Mutating a minibinder against an archaeal ACT domain-containing protein

The target is an ACT domain-containing protein from Archaea, possibly a single domain of it: MMEIVSVFIQNMPGRLSQIMRELERFAIHGFSISDAGDFGIVQLCVEEPRAAMERLKQHDLIAHLTPALGIGKGDMNTVIEAFEEAGINIDEAIYAAIIDGEPMAVLKVSDTEHALDVLESTGITYR

The starting minibinder has 89 residues: SEELLEFIEEIERIINKFQKGKISAEEQYNKLRKVYKKLEKTGDDSKKAKLLKKQLKKYIKALKDEKGNKKIIKEGALLMMTMVEIINN

Here is the predicted structure of the unmutated complex.
């Protein structure tokens, strides 16, 4: 299981620039940006996610760690089908992360424990 | 540059909406073409801007050609790799 940084910020241009200024010294592996009503959510796959979260909090950003699953891009179709059959929703995703030079998707799912059971039954490697 | 980061933000938001089924493939294509035109108009000749324009153009072309998901997935991954490299440097 991986941890990603979820950052809640007012929906306005320049959200990524604001976050990247604070995380200048952290390596970013991937990101996604979505809207949640009046706020935007920036999901970050980053080295040292707890330290990154604390840095953002020190600068008055609302941030927390979210558990997530790293799946190799070649396995994504199989994983999507298995989760659909099991009734597991993919709530958020970073569809194009680069982790250790490997293209991956990083998934936030509705039922983490169930998703792990499904992945283990398929034999798919996950992070 | 902060200007390139704003383009990267907009590109990712459009792709993410498509991947979530919130906009159609045609809407994604049209929106990304508009972003590409704005990026061209900046006149930014930096190495980073040239790489972003190149990879965005390849992704847009893959969407237009409709030659199957493999090419769209490949060019999308390369575009994201380019955007991440720009963010990290």
């Amino acid at each position: 299981m991986m941890e990603i940084v979820s950052v809640f910020i007012q929906n306005m241009p320049g959200r990524l620039s604001q976050i990247m200024r604070e995380l200048e010294r952290f390596a970013i592996h991937g990101f996604s940006i979505s809207d949640a009503g009046d706020f935007g959510i920036v999901q970050l796959c980053v080295e040292e996610p707890r330290a990154a979260m604390e840095r953002l909090k020190q600068h008055d950003l609302i941030a927390h760690l979210t558990p997530a699953l790293g799946i190799g891009k070649g396995d994504m179709n199989t994983v999507i089908e298995a989760f659909e059959e099991a009734g597991i929703n993919i709530d958020e995703a970073i569809y194009a992360a680069i982790i250790d030079g490997e293209p991956m998707a990083v998934l936030k799912v509705s039922d983490t424990e169930h998703a792990l059971d499904v992945l283990e039954s398929t034999g798919i490697t996950y992070r | 540059s902060e200007e390139l980061l704003e383009f990267i933000e907009e590109i990712e938001r459009i792709i993410n909406k498509f991947q979530k089924g919130k906009i159609s493939a045609e809407e994604q294509y049209n929106k990304l073409r508009k972003v590409y035109k704005k990026l061209e108009k900046t006149g930014d000749d930096s190495k980073k801007a040239k790489l972003l324009k190149k990879q965005l153009k390849k992704y847009i072309k893959a969407l237009k050609d409709e030659k199957g998901n493999k090419k769209i997935i490949k060019e999308g991954a390369l575009l994201m790799m380019t955007m991440v490299e720009i963010i990290n440097n």

All structures and outcomes here are computed predictions, and none has been checked by experiment.

What does Ile87→Leu do in the binder's fourth helix? Computed binding goes up. Isoleucine lies against the target's Met20, Ile28 and Phe31, while leucine keeps Met20 and Phe31 and trades Ile28 for Leu16. The two side chains are the same size, so leucine's shape probably fits this hydrophobic patch better. This mutant becomes the incumbent, the best design so far and the one on which the next mutant is built.

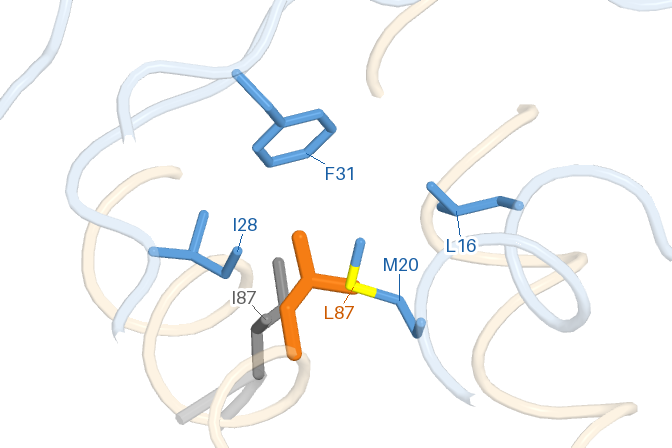
Ile87→Leu beside target Leu16, Met20, Ile28 and Phe31, with the old side chain in gray, the new one in orange and target residues in blue. Dashes in these pictures mark polar contacts in a single prediction; a bond that most other predictions lack is treated as absent in the text.

What happens when Leu78→Asp and Met81→Phe are made together in helix 4? The pair is predicted to boost binding, and both are carried forward. Position 78 has no lasting contact with the target in either form. Met81 touches the target's Ile98, and phenylalanine reaches Ala96 as well. A broad ring covering more nonpolar surface is a plausible cause, but this mutant cannot separate the two mutations.

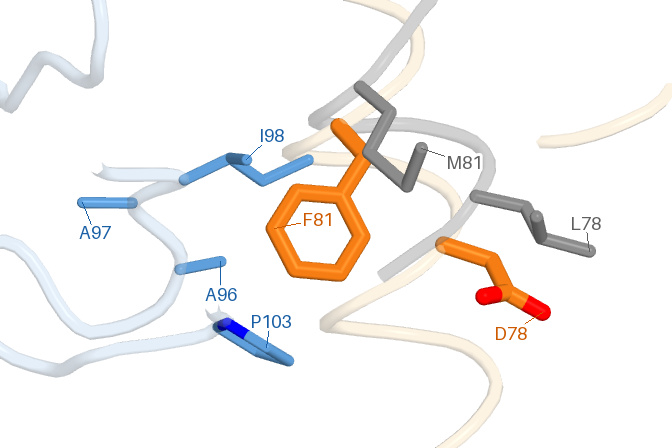
Met81→Phe and Leu78→Asp, with target Ala96, Ala97, Ile98 and Pro103.

How does Met80→Gln fare in the same helix? Computed binding goes up sharply, making this the new incumbent. Methionine rests on the target's Phe31 and Ala96, whereas glutamine keeps only Ala96, and binder Glu12 loses a hydrogen bond to the backbone of target Ile33. A polar side chain of similar length may suit the spot better, but the contacts do not explain so large a gain.

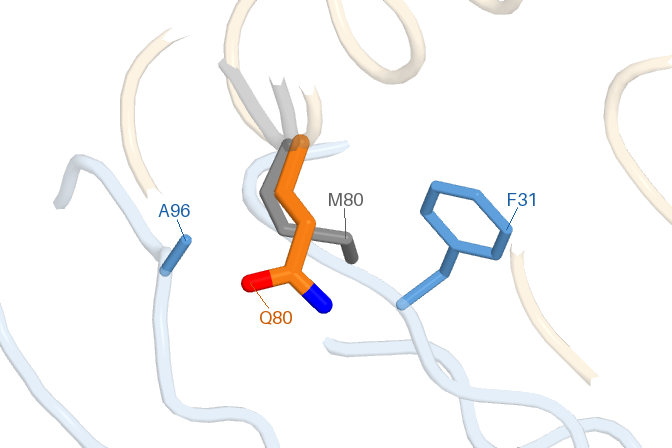
Met80→Gln with target Phe31 and Ala96.

What comes of Ile8→Phe in the binder's first helix? It is predicted to diminish binding greatly. Isoleucine sits against the target's Phe31, but phenylalanine gives up that contact and only grazes Leu16. Binder Leu5 and Leu87 also lose touch with Leu16. The ring seems too bulky for this cluster, even though it is hydrophobic like its neighbours.

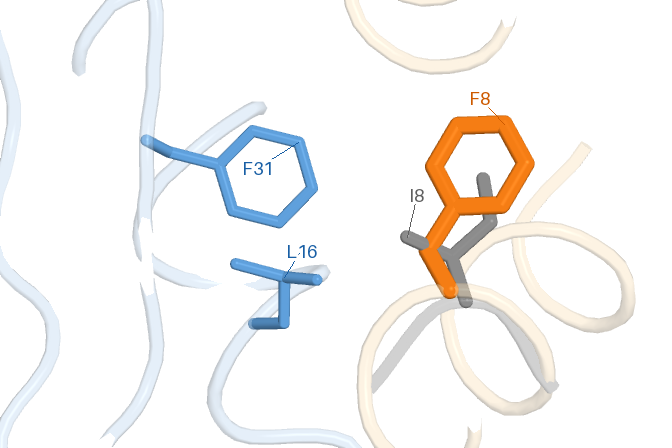
Ile8→Phe with target Leu16 and Phe31.

Does Glu6→Ile, also in helix 1, make a difference? Computed binding stays about level, so the incumbent stands. Glutamate touches the target's Pro13 and forms a hydrogen bond to the backbone of Gly14. Isoleucine keeps the proline contact but cannot make that bond, and binder Leu5 slips off target Leu16. The bond may be worth little overall, as is common where water can supply a substitute.

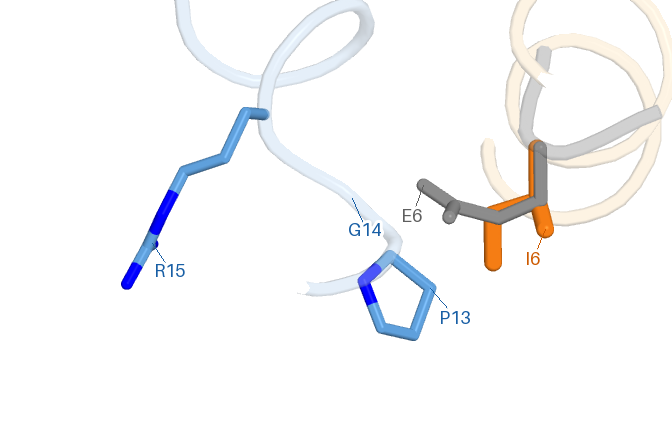
Glu6→Ile with target Pro13, Gly14 and Arg15.

What about Glu2→Asp, near the start of helix 1? Predicted binding is essentially unchanged, and Glu2 stays. Glutamate leans on the target's Ser17. The shorter aspartate does too, adding a hydrogen bond to that serine and a salt bridge to target Arg21. These polar contacts may only repay the cost of shedding water, so a better connected residue need not make a better design.

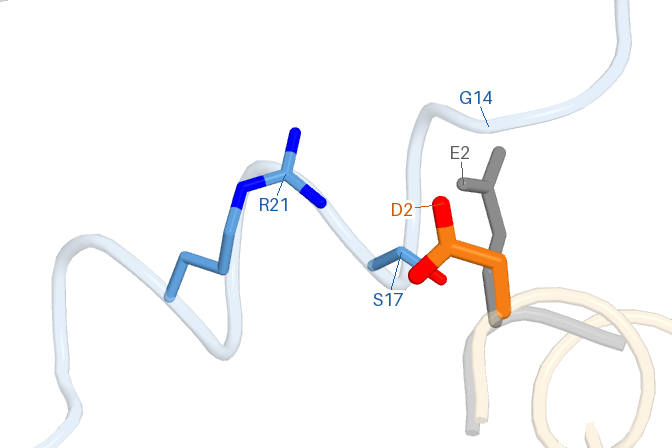
Glu2→Asp with target Gly14, Ser17 and Arg21.

How does the binder respond to Glu9→Gln in helix 1? Its computed binding goes down. Glutamate lies against the target's Ile33, and glutamine keeps that contact while also touching Leu16 and forming a hydrogen bond to its backbone. The added contacts do not account for the loss. One possibility is that the negative charge matters near target Arg15, which forms a salt bridge with Glu9 in the starting design.

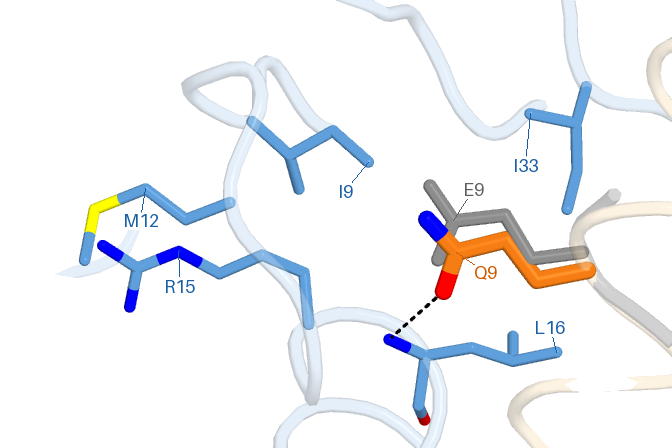
Glu9→Gln with target Ile9, Met12, Arg15, Leu16 and Ile33.

What is the effect of Leu5→Ile in helix 1? There is no clear change in computed binding, and the incumbent keeps its leucine. Leu5 meets Leu16, Ser17 and Met20 on a target helix. Isoleucine holds the first two and lets go of Met20, while binder Leu87 loses its contact with Leu16. The position appears to tolerate a differently branched hydrophobic side chain of the same size.

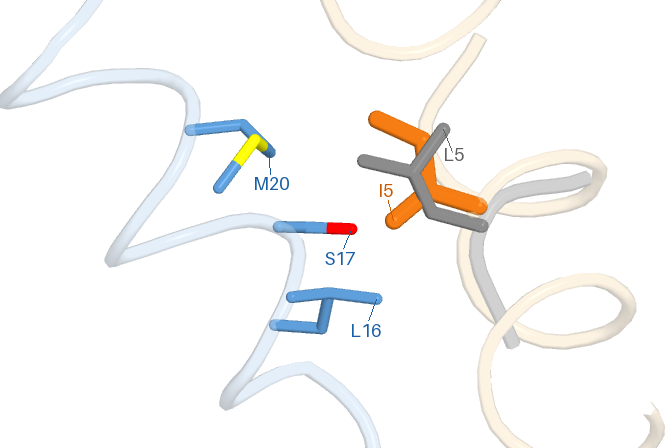
Leu5→Ile with target Leu16, Ser17 and Met20.

And Asn16→Ile, further along the binder's first helix? Computed binding falls steeply. Asparagine lies along Ile33 and Ser34 of a target strand, whereas isoleucine contacts Ser32 and Ser34. Serine hydroxyls and strand backbone make these surroundings fairly polar, so a small amide probably suits them better than a branched hydrocarbon does.

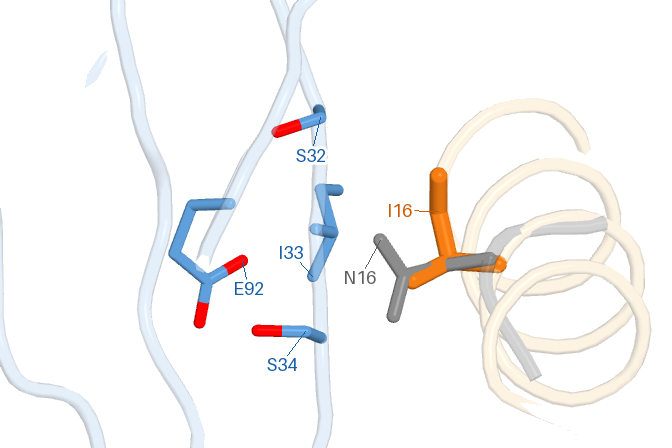
Asn16→Ile with target Ser32, Ile33, Ser34 and Glu92.

What if Leu5→Ile is combined with Val84→Ile in helix 4? Together they are predicted to diminish binding by a wide margin. Ile5 here keeps the leucine's contacts with target Leu16, Ser17 and Met20. Val84 sits on the target's Gly30 and Phe31, and the larger isoleucine extends to His29. Since Leu5→Ile alone makes little difference, suspicion falls on crowding at position 84, although an effect of the combination cannot be excluded.

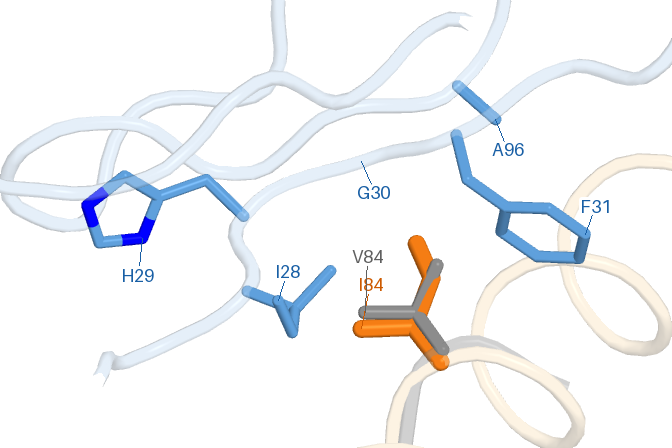
Val84→Ile with target Ile28, His29, Gly30, Phe31 and Ala96.

Where does Arg13→Leu in helix 1 lead? Computed binding goes down. Arginine forms a hydrogen bond to the target's Asn11 and rests on Ile33, while leucine touches Ile33 and Ser34 but has no group to make that bond. Binder Glu6 also comes away from target Pro13 and Gly14, and binder Leu5 from target Leu16. Arginine's long reach and polar tip may help seat the helix beside this target loop.

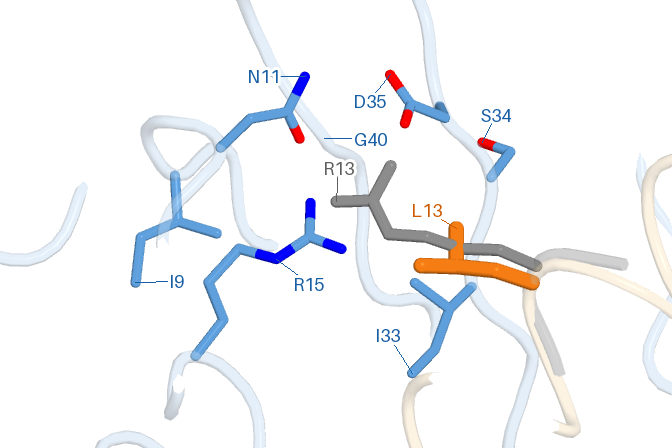
Arg13→Leu with target residues including Asn11, Ile33, Ser34 and Asp35.

How does Arg13→Leu do alongside Leu5→Val? This mutant is also predicted to bind less well than the incumbent. Leu13 again gives up the bond to target Asn11 and picks up Ser34, and the short valine reaches target Leu16 and Ser17 but not Met20. Arg13→Leu is already unfavourable alone, so there is no clear sign that valine either adds to the loss or offsets it.

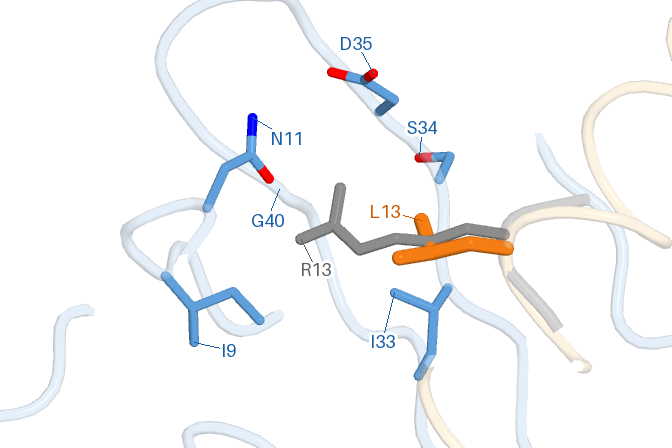
Arg13→Leu in the double mutant, with target residues including Asn11, Ile33 and Ser34.

What does Gln80→Trp bring to helix 4? It brings a large drop in computed binding. Glutamine rests on the target's Ala96, but the prediction cannot place the tryptophan reliably, so its contacts are uncertain. The double ring may simply be too big for this site.

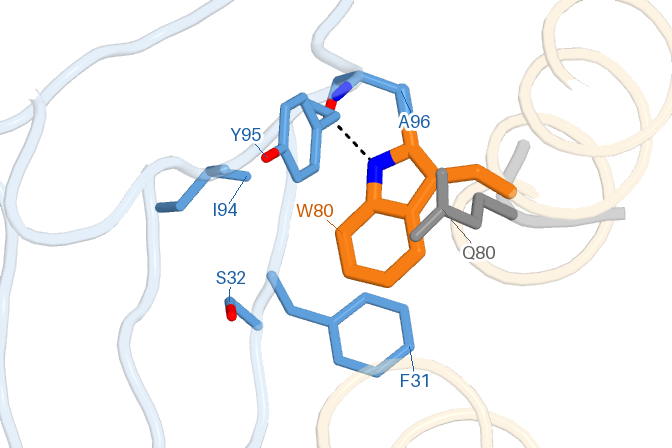
Gln80→Trp with target Phe31, Ser32, Ile94, Tyr95 and Ala96.

What results from two aromatic mutations in helix 1, Arg13→Tyr and Asn16→Phe? Predicted binding is much weaker. Tyrosine keeps a hydrogen bond to the target's Asn11 and adds one to Asp35, but loses arginine's contact with Ile33. Phenylalanine retains asparagine's contacts with Ile33 and Ser34 and also reaches Asp35. Binder Glu6 and Glu9 rearrange around target Pro13 and Gly14, which suggests that the rings shift the helix. Neither mutation can be blamed individually.

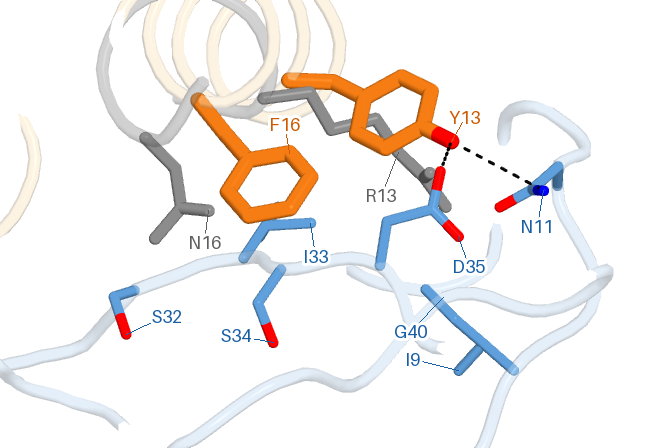
Arg13→Tyr and Asn16→Phe with target residues including Asn11, Ile33, Ser34 and Asp35.

How does Leu5→Lys compare with the incumbent? Its computed binding is far lower. Lysine still touches the target's Ser17 and Met20 but loses Leu16, and binder Glu6 parts from target Pro13 and Gly14. Similar losses cost little in the Glu6→Ile mutant, so the likelier problem is the charge itself, placed beside a hydrophobic patch where both leucine and isoleucine are accepted.

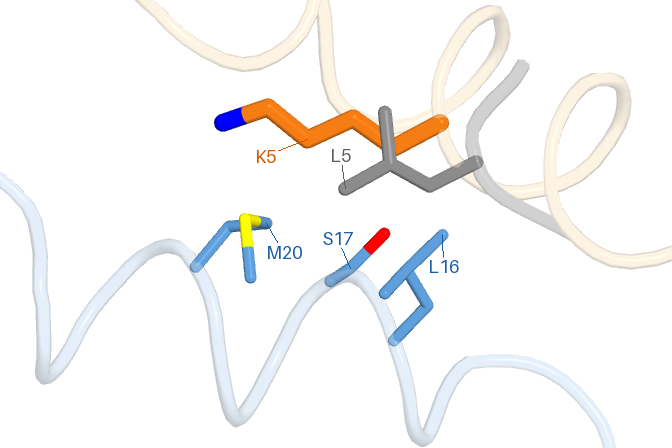
Leu5→Lys with target Leu16, Ser17 and Met20.

Do Gln19→His in helix 1 and Lys22→Arg in the following loop change anything? Computed binding holds about steady, and neither is kept. Histidine lies against the target's Tyr95 just as glutamine does. Lys22 only brushes target Asp35, and arginine makes no persistent contact. The result fits an exchange that preserves one contact and gives up only a marginal one.

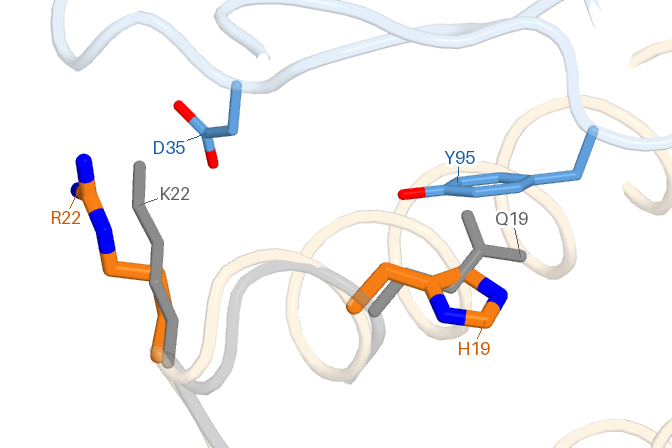
Gln19→His and Lys22→Arg with target Asp35 and Tyr95.

What follows from Glu12→Tyr in the middle of helix 1? The mutation is predicted to diminish binding severely. Both side chains lie along the target's Phe31, Ser32 and Ile33, and the one contact lost is between binder Leu5 and target Leu16. That does little to explain the size of the drop. The ring's bulk or the missing negative charge could be responsible.

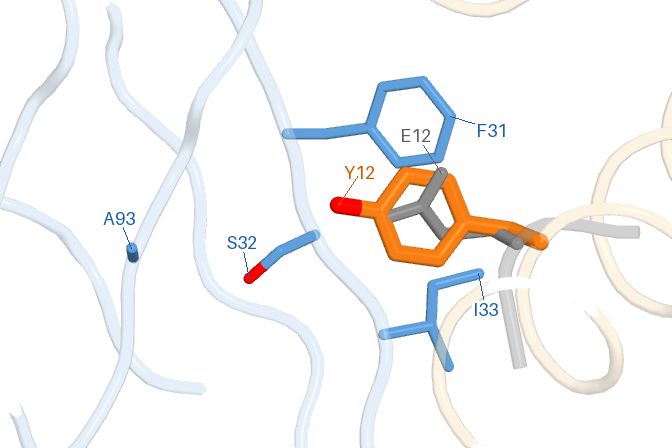
Glu12→Tyr with target Phe31, Ser32, Ile33 and Ala93.

How does Phe81→Asp play out in helix 4? Computed binding goes down a long way. Phenylalanine covers the target's Ala96, Ala97 and Ile98, while aspartate makes only glancing contact with Ala96 and Ile98. A short, charged side chain is probably a poor partner for this nonpolar stretch, whose side chains offer nothing to balance its charge.

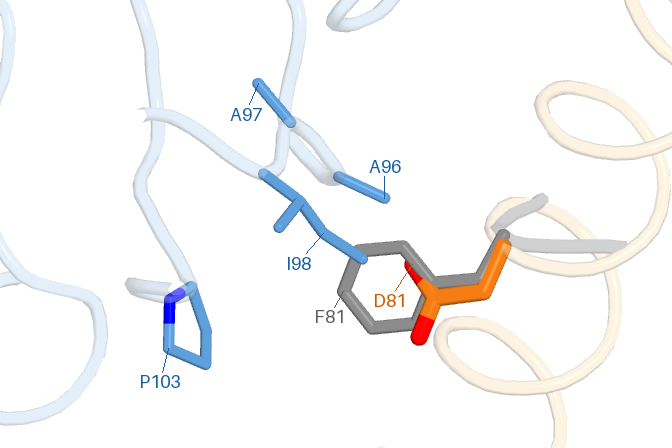
Phe81→Asp with target Ala96, Ala97, Ile98 and Pro103.

What happens when Phe81→Met and Leu87→Ile restore two starting residues in helix 4? Computed binding drops heavily, and the incumbent stays. Methionine touches target Ala96, Ala97 and Ile98, as phenylalanine does. Ile87 moves from target Leu16 back to Ile28, and binder Leu5 also loses Leu16. The outcome agrees with the earlier gain from leucine at 87, but the share owed to position 81 cannot be separated out.

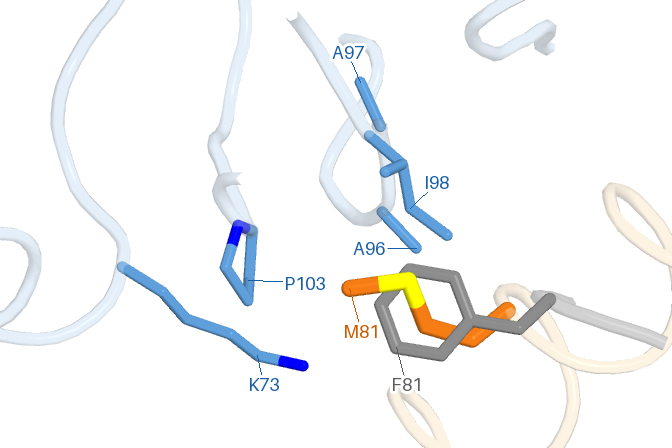
Phe81→Met with target Lys73, Ala96, Ala97, Ile98 and Pro103.

Which design comes out best overall? It is the one carrying Leu78→Asp, Met80→Gln, Met81→Phe and Ile87→Leu. Its computed binding is far above that of the starting design, and its interface is predicted with confidence.

Its sequence is: SEELLEFIEEIERIINKFQKGKISAEEQYNKLRKVYKKLEKTGDDSKKAKLLKKQLKKYIKALKDEKGNKKIIKEGADLQFTMVEILNN

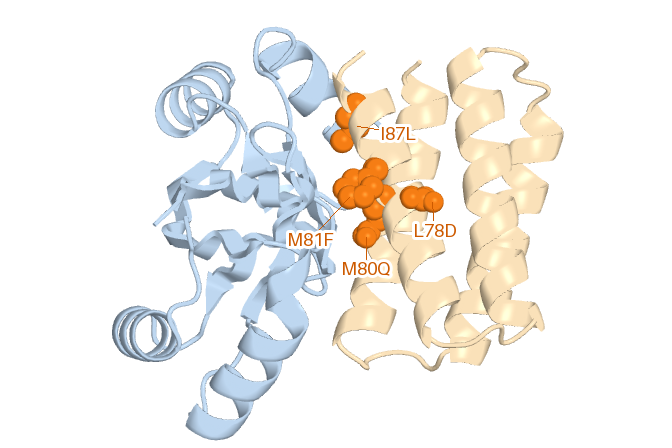
The whole final complex, with the target in pale blue, the binder in pale orange and the side chains that differ from the start as orange spheres.

So what does this target want from a binder? The predictions favor closely fitted aliphatic side chains from helices 1 and 4 over the target's Leu16, Met20 and Phe31: leucine or isoleucine at binder position 5, isoleucine at 8, leucine at 87 and probably the compact valine at 84. Against target Ala96 to Ile98, they favor glutamine at 80 and a large nonpolar residue at 81, with phenylalanine in the best design. Asp78 comes along with Phe81 and has no demonstrated role of its own.

Along the target strand from Phe31 to Asp35, the predictions favor polar binder residues: Glu9, Glu12, Arg13 and Asn16. Positions 2, 6, 19 and 22 tolerate the substitutions tried. The changes to avoid, on these predictions, are aromatic rings at 8, 12 and 80 or at 13 and 16 together, lysine at 5, aspartate at 81, glutamine at 9, and branched hydrocarbons at 13 or 16. Matching size and polarity to each patch appears to matter more than adding contacts.